Engineer: The target is cystatin-B from Polypteridae, with the sequence MDEVCGGWTAVKPADDHVKAICNQAQHDVEKQEGKHYQEFLALKYRSQLVNGTNYLIEVQVAHNECLHLKIHQSLPCYGNQTKVTGVQKKKPSDELHVF

The starting minibinder is GLTPAQRRFERRARRYDRELARLNPDYHAEPLRPYIARMTRADRRMVLRQQRKAIRQNRAARAAQ

Predicted structure:
């Protein structure tokens, strides 16, 4: 990790774990945004170690539309709960910044 | 009721979560009480180790800014 901002990692490509988190969160995001997404593809992310892990994830939802999701995933002993704590509408040119 | 060991864990974990919240205003600690009875001693140690590691990383990042 080249840069740390408040304990956040540098941007990394989405892996299988992050993709699973996004799949778990999709319904809640659609409910909050009032939209159904035919495409919901995790592209890249940053993470922050806390009690559990916070994630910032860039998700492609259309050709030139992305969402930046903030998600908390609890430790296994808390049941591995996934909670969407923020959603921002973004373009692919926007950097994945901490929010 | 919680055992004395569980209560000591809860107090320490709450203190660490307050520090994490101080370092990260958008951080929201999970309530511990619903889960403590199911945690083994190893689970409690892992939670505390995780919190200490997170605090160290967050402090180092702020110092580098």
């Amino acid at each position: 990790m080249d840069e740390v901002c408040g304990g956040w990692t540098a941007v990394k490509p989405a892996d299988d774990h992050v993709k699973a988190i996004c799949n778990q969160a999709q319904h809640d995001v659609e409910k909050q945004e009032g939209k159904h997404y035919q495409e919901f593809l995790a592209l890249k992310y940053r993470s922050q170690l806390v009690n559990g892990t916070n994630y910032l994830i860039e998700v492609q939802v259309a050709h030139n539309e992305c969402l930046h999701l903030k998600i908390h995933q609890s430790l296994p002993c808390y049941g591995n709960q996934t909670k969407v704590t923020g959603v921002q509408k973004k373009k692919p040119s926007d950097e994945l910044h901490v929010f | 009721g919680l055992t004395p060991a569980q209560r000591r864990f809860e107090r320490r974990a709450r203190r660490y979560d307050r520090e994490l919240a101080r370092l990260n205003p958008d951080y929201h600690a999970e309530p511990l009480r619903p889960y403590i009875a199911r945690m083994t001693r190893a689970d409690r140690r892992m939670v505390l180790r995780q919190q200490r590691k997170a605090i160290r990383q967050n402090r180092a990042a702020r110092a580098a800014q």

Analyst: All structures and binding effects here are computed predictions, not experimental findings.

Engineer: What does A54->V do in the binder's third helix?

Analyst: It is predicted to weaken binding. Valine lies against target L49 and V50, as alanine does, but the binder loses contacts elsewhere, including L20 with target V50 and Y35's hydrogen bond to target Q81. The branched side chain may crowd a snug spot. The starting design remains the template.

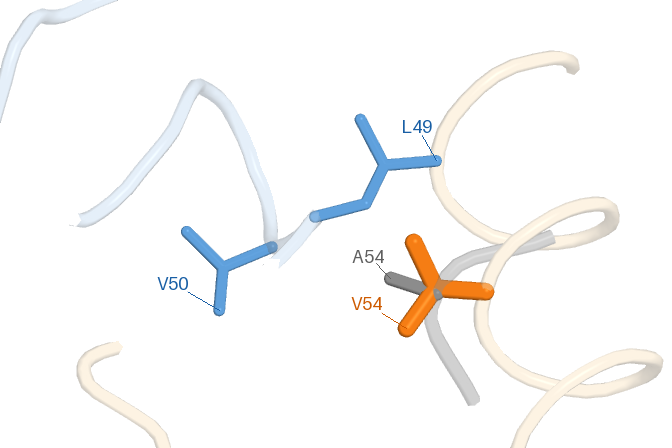
Binder A54->V beside target L49 and V50, with the old side chain gray, the new one orange and target residues blue. Each close-up shows one of several predicted models, with close polar atoms joined by dashes; the text counts only contacts that most of the models share.

Engineer: How about L32->P in a loop, with Q50->H in helix 3?

Analyst: That variant ranks about the same, so neither mutation is kept. Proline takes over leucine's contact with target Y78. Histidine, like glutamine, rests against target L49 and L75 and hydrogen-bonds to the backbone of V50 and G52, so it appears able to fill the same role.

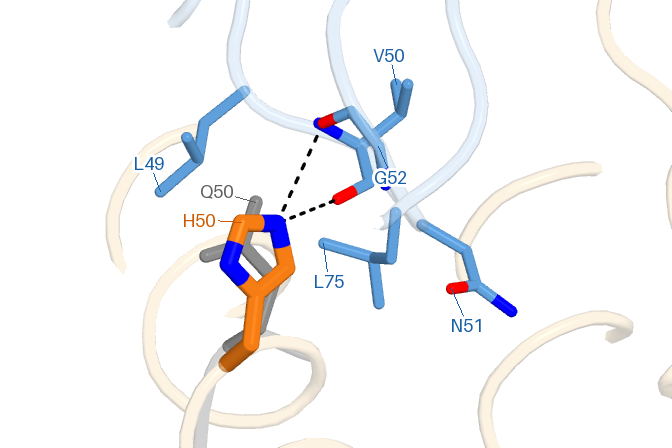
Binder Q50->H with target L49, V50, N51, G52 and L75.

Engineer: And L32->P paired with N58->A in helix 3?

Analyst: This pair is predicted to bind better and becomes the template. Proline only grazes target Y78, while alanine gives up asparagine's hydrogen bond to the target's L49 backbone and just brushes G6. Those contacts don't explain the gain. Proline might stiffen the loop and alanine stabilize the helix, but neither is tested alone.

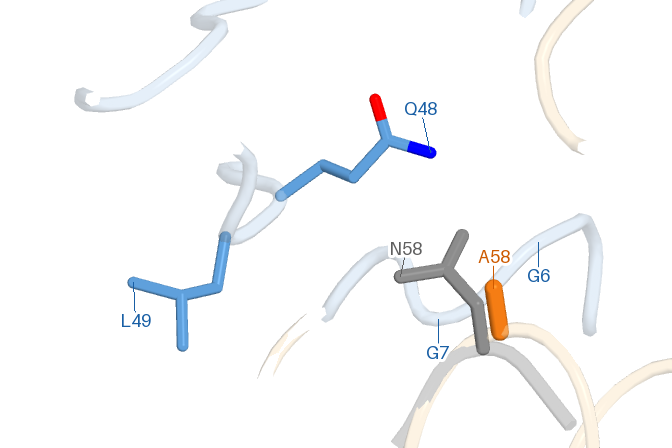
Binder N58->A with target G6, G7, Q48 and L49.

Engineer: What happens with Y27->A in the loop after helix 1?

Analyst: It ranks worse and is dropped. Tyrosine lies against target V50, which alanine hardly reaches. Binder H28 gains a backbone hydrogen bond to target N51 and a contact with H72, but in this template these apparently don't compensate.

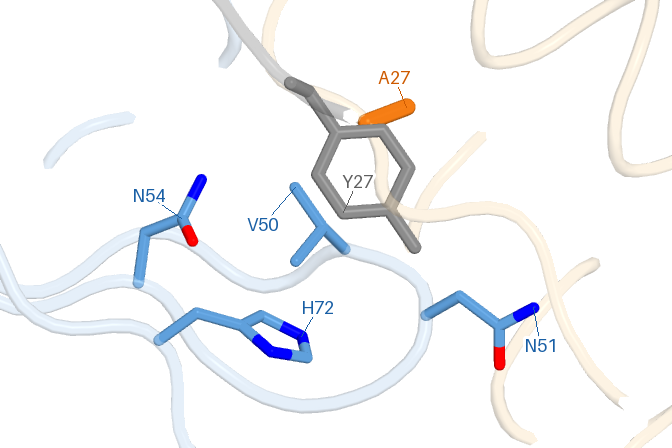
Binder Y27->A with target V50, N51, N54 and H72.

Engineer: What about A61->M, toward the end of helix 3?

Analyst: Predicted binding is far weaker. Alanine sits against target G6, whereas the methionine variant cannot be placed reliably on the target. A long side chain may not fit so near the target's backbone.

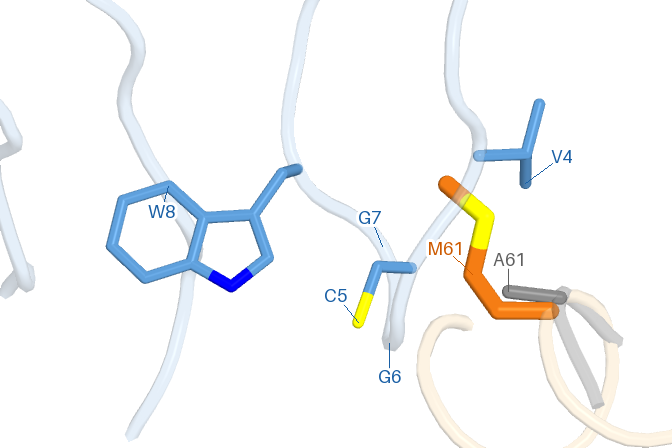
Binder A61->M, laid onto the earlier design's pose, with target V4, C5, G6, G7 and W8.

Engineer: Suppose binder Q50->L instead?

Analyst: That is computed to be highly unfavorable. Leucine keeps the contact with target L75, but loses L49 and the hydrogen bonds to the V50 and G52 backbone. Since histidine preserves those bonds, the position seems to need a side chain that can hydrogen-bond.

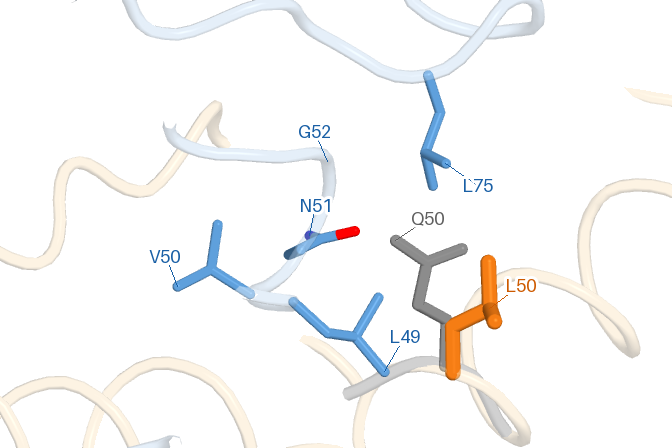
Binder Q50->L with target L49, V50, N51, G52 and L75.

Engineer: Does Q65->E, at the binder's C-terminus, matter?

Analyst: It is predicted to bind worse. Glutamine brushes target V4 and C5, while glutamate makes no lasting contact. The new negative charge might be repelled by nearby target D2 and E3, though no contact shows this.

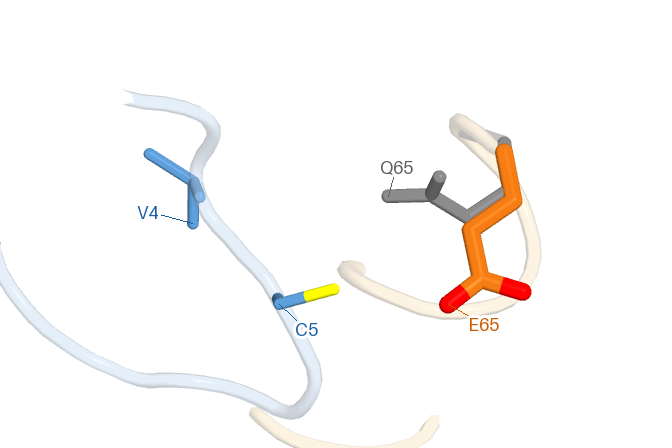
Binder Q65->E near target V4 and C5.

Engineer: How does the loop mutation P31->D fare?

Analyst: It is predicted to strengthen binding and joins the template. Both residues only skim target Y78. However, binder Y35 gains a hydrogen bond to that residue's backbone, while binder V47 loses touch with target L75. Removing proline may let the loop settle differently, but the same new bond appears with Q65->E, so it is not a sufficient explanation.

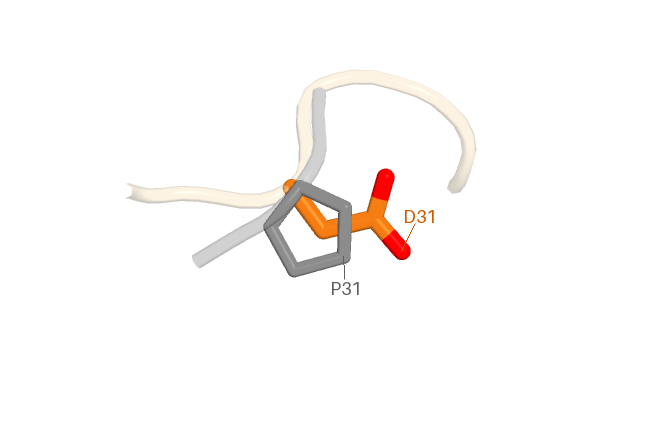
Binder P31->D, with no target residue close enough to be drawn.

Engineer: And I36->L in helix 2?

Analyst: Predicted binding is essentially unchanged, and the template stays. Neither side chain has a persistent target contact, so exchanging these similar hydrophobic residues probably matters little.

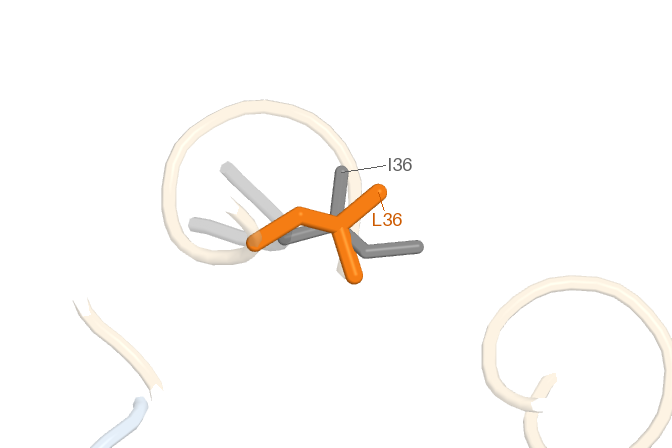
Binder I36->L, with no target residue close enough to be drawn.

Engineer: What comes of D17->S in helix 1?

Analyst: The variant ranks far worse. Aspartate both touches and hydrogen-bonds to target N51, while serine has no stable contact. Serine is polar too, but is probably too short to replace the carboxylate.

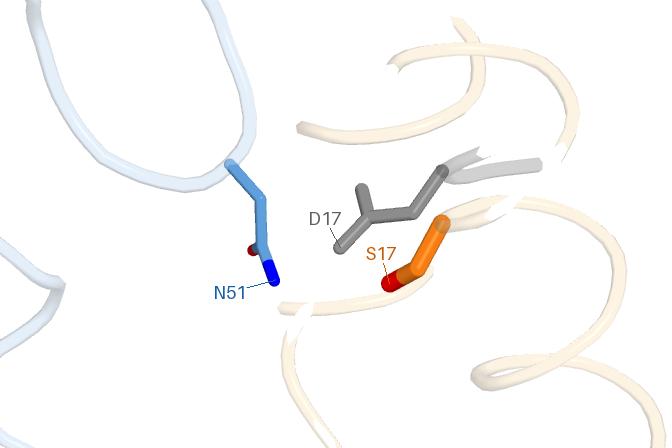
Binder D17->S with target N51.

Engineer: What if L20->R in helix 1 comes with Y35->I in helix 2?

Analyst: Together they are predicted to weaken binding sharply. In the template, leucine covers target V50, and tyrosine lies against target Y78 while hydrogen-bonding to its backbone and to Q81. The variant has no trustworthy bound arrangement. Arginine brings charge to a hydrophobic contact and isoleucine lacks tyrosine's hydroxyl, so either could be responsible.

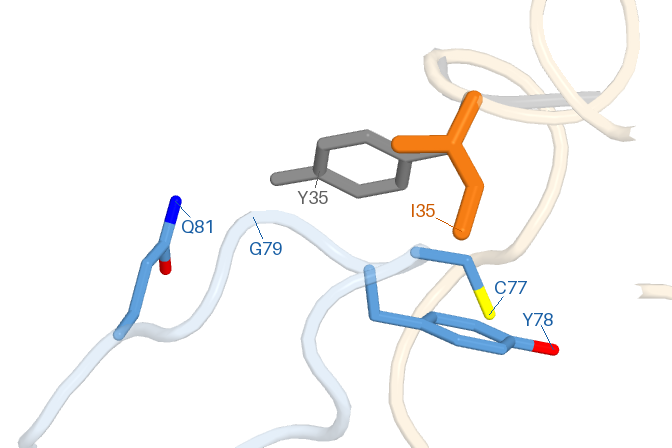
Binder Y35->I, laid onto the earlier design's pose, with target C77, Y78, G79 and Q81.

Engineer: And L20->Q with M39->I, in the loop after helix 2?

Analyst: This pair also ranks far worse. Glutamine only grazes target L49 and V50, in place of leucine's firm contact with V50. Isoleucine keeps methionine's contact with target C77 but loses Y78, and binder D17's hydrogen bond to target N51 disappears. Both variants replacing L20 suggest it should stay hydrophobic, though neither isolates it.

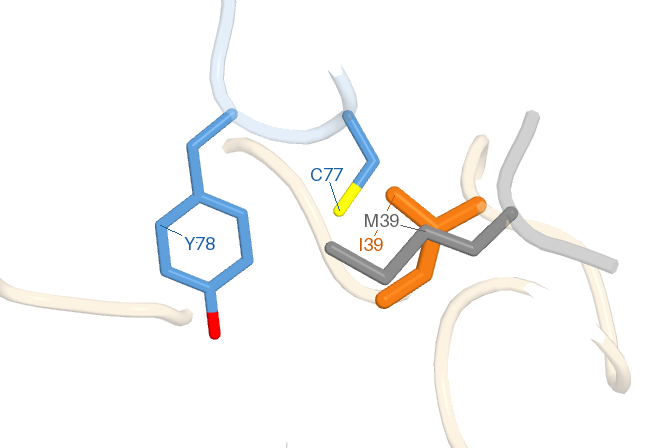
Binder M39->I with target C77 and Y78.

Engineer: What does F9->L do in helix 1?

Analyst: It is computed to be very unfavorable. Phenylalanine only brushes target Y78, and leucine loses even that. Hydrogen bonds from binder D17 to target N51 and binder Y35 to target Q81 also go, so the ring may help hold the binder's helices in position.

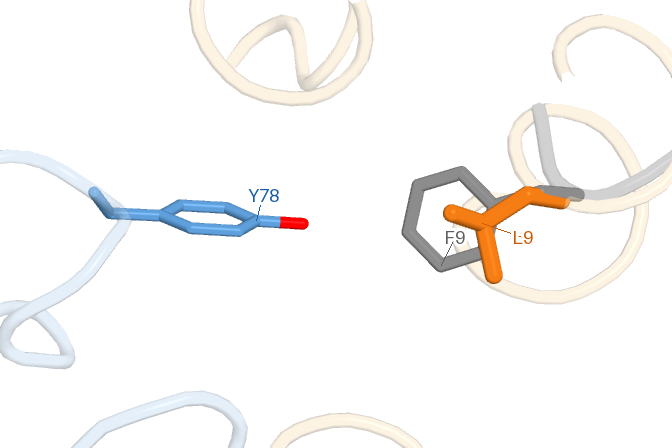
Binder F9->L near target Y78.

Engineer: How about V47->L in helix 3?

Analyst: It is predicted to bind much worse. Leucine retains valine's contact with target Y78 and adds L75, while binder M46 loses L75. That trade hardly explains so large a drop, though the longer side chain may fit poorly.

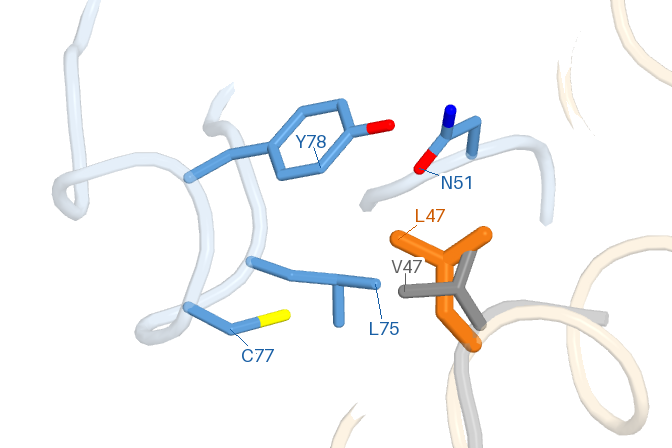
Binder V47->L with target N51, L75, C77 and Y78.

Engineer: And D43->W, earlier in that helix?

Analyst: That ranks far below the template. Aspartate touches target C77, and tryptophan reaches P76 as well, but binder Q50 loses target L75. The bulky ring may push the helix away from a more useful contact.

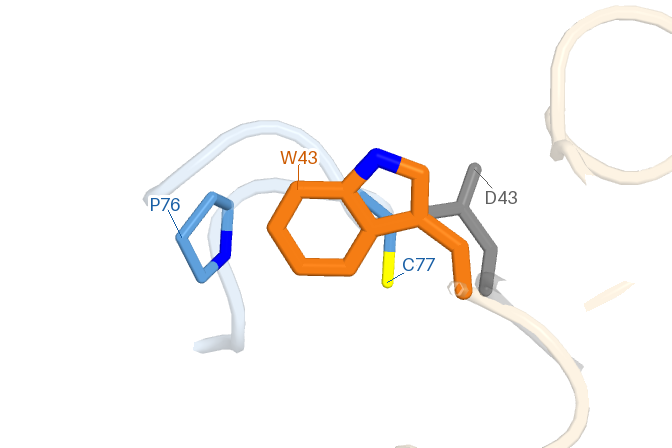
Binder D43->W with target P76 and C77.

Engineer: What is the effect of A13->M in helix 1?

Analyst: The mutation is computed to be unfavorable. Alanine skims target Y78, and methionine merely skims both Y78 and N51. It adds bulk without a firm contact, although the cause of the loss is unclear.

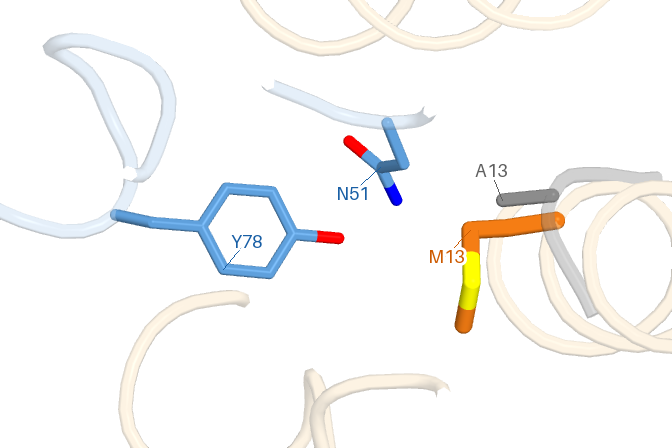
Binder A13->M near target N51 and Y78.

Engineer: What about K53->Y and A61->T together in helix 3?

Analyst: They are predicted to weaken binding greatly. Tyrosine keeps lysine's contact with target L49, and threonine stays against target G6 while adding a hydrogen bond to its backbone. Yet binder Q50 and A54 both lose L49. Either larger side chain could be shifting the helix.

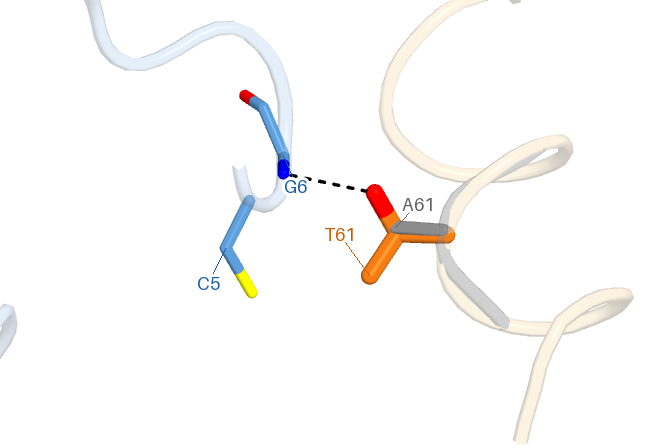
Binder A61->T with target C5 and G6, the old binder laid onto the new pose.

Engineer: How does Y27->A do on the current template?

Analyst: Here it is predicted to bind better, and it is kept. Alanine again gives up most of tyrosine's contact with target V50, and binder H28 again meets target H72. This time binder D26 also forms a backbone hydrogen bond to target N54, and binder V47 replaces M46 against target L75. The two templates differ only by P31->D, which suggests that it lets the loop make better use of the space tyrosine leaves.

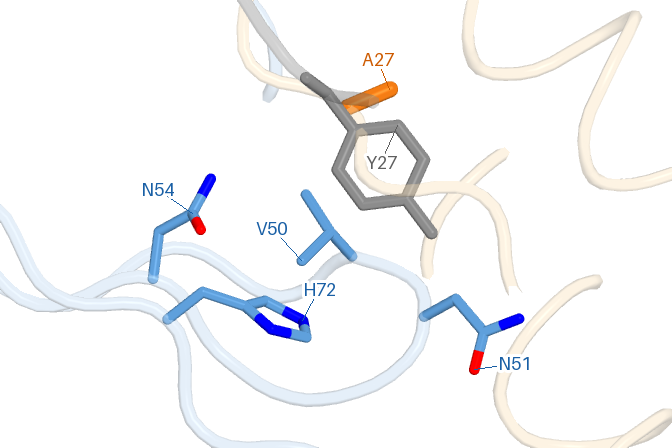
Binder Y27->A with target V50, N51, N54 and H72.

Engineer: Which design comes out best overall?

Analyst: The one carrying Y27->A, P31->D, L32->P and N58->A. It ranks far better than the start, and its interface is predicted with confidence. Its sequence is GLTPAQRRFERRARRYDRELARLNPDAHAEDPRPYIARMTRADRRMVLRQQRKAIRQARAARAAQ

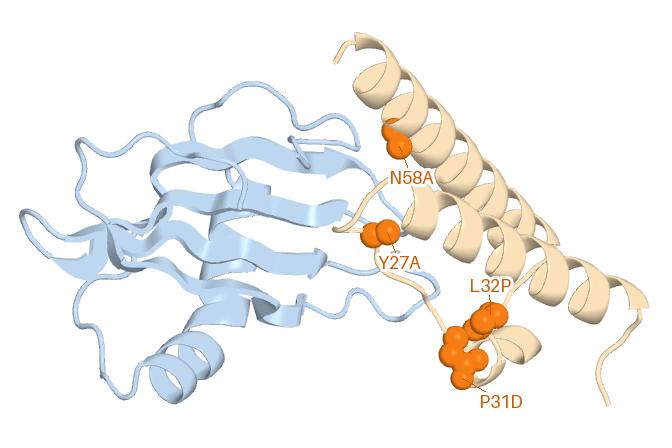
The final complex, with the target pale blue, the binder pale orange and side chains that differ from the start as orange spheres.

Engineer: So what does this target want from a binder?

Analyst: The predictions favor hydrophobic cover for target L49, V50, L75, C77 and Y78, supplied by binder residues such as L20, M39, V47 and A54. They also favor well-placed polar groups: aspartate at binder 17 for target N51, and glutamine or perhaps histidine at binder 50 for the backbone around target G52. Binder Y35 hydrogen-bonds to target Y78 and Q81, N24 to target Q48, and D26 forms a salt bridge with target K70, though none of these is tested alone.

In the binder's loop, the predictions favor D31 alongside P32, with alanine at 27 only once D31 is present. They favor keeping F9, and alanine at 13, 54 and 61. They disfavor extra bulk at 43 and 47, a negative side chain at 65, and giving up the hydrogen bonds at 17 or 50.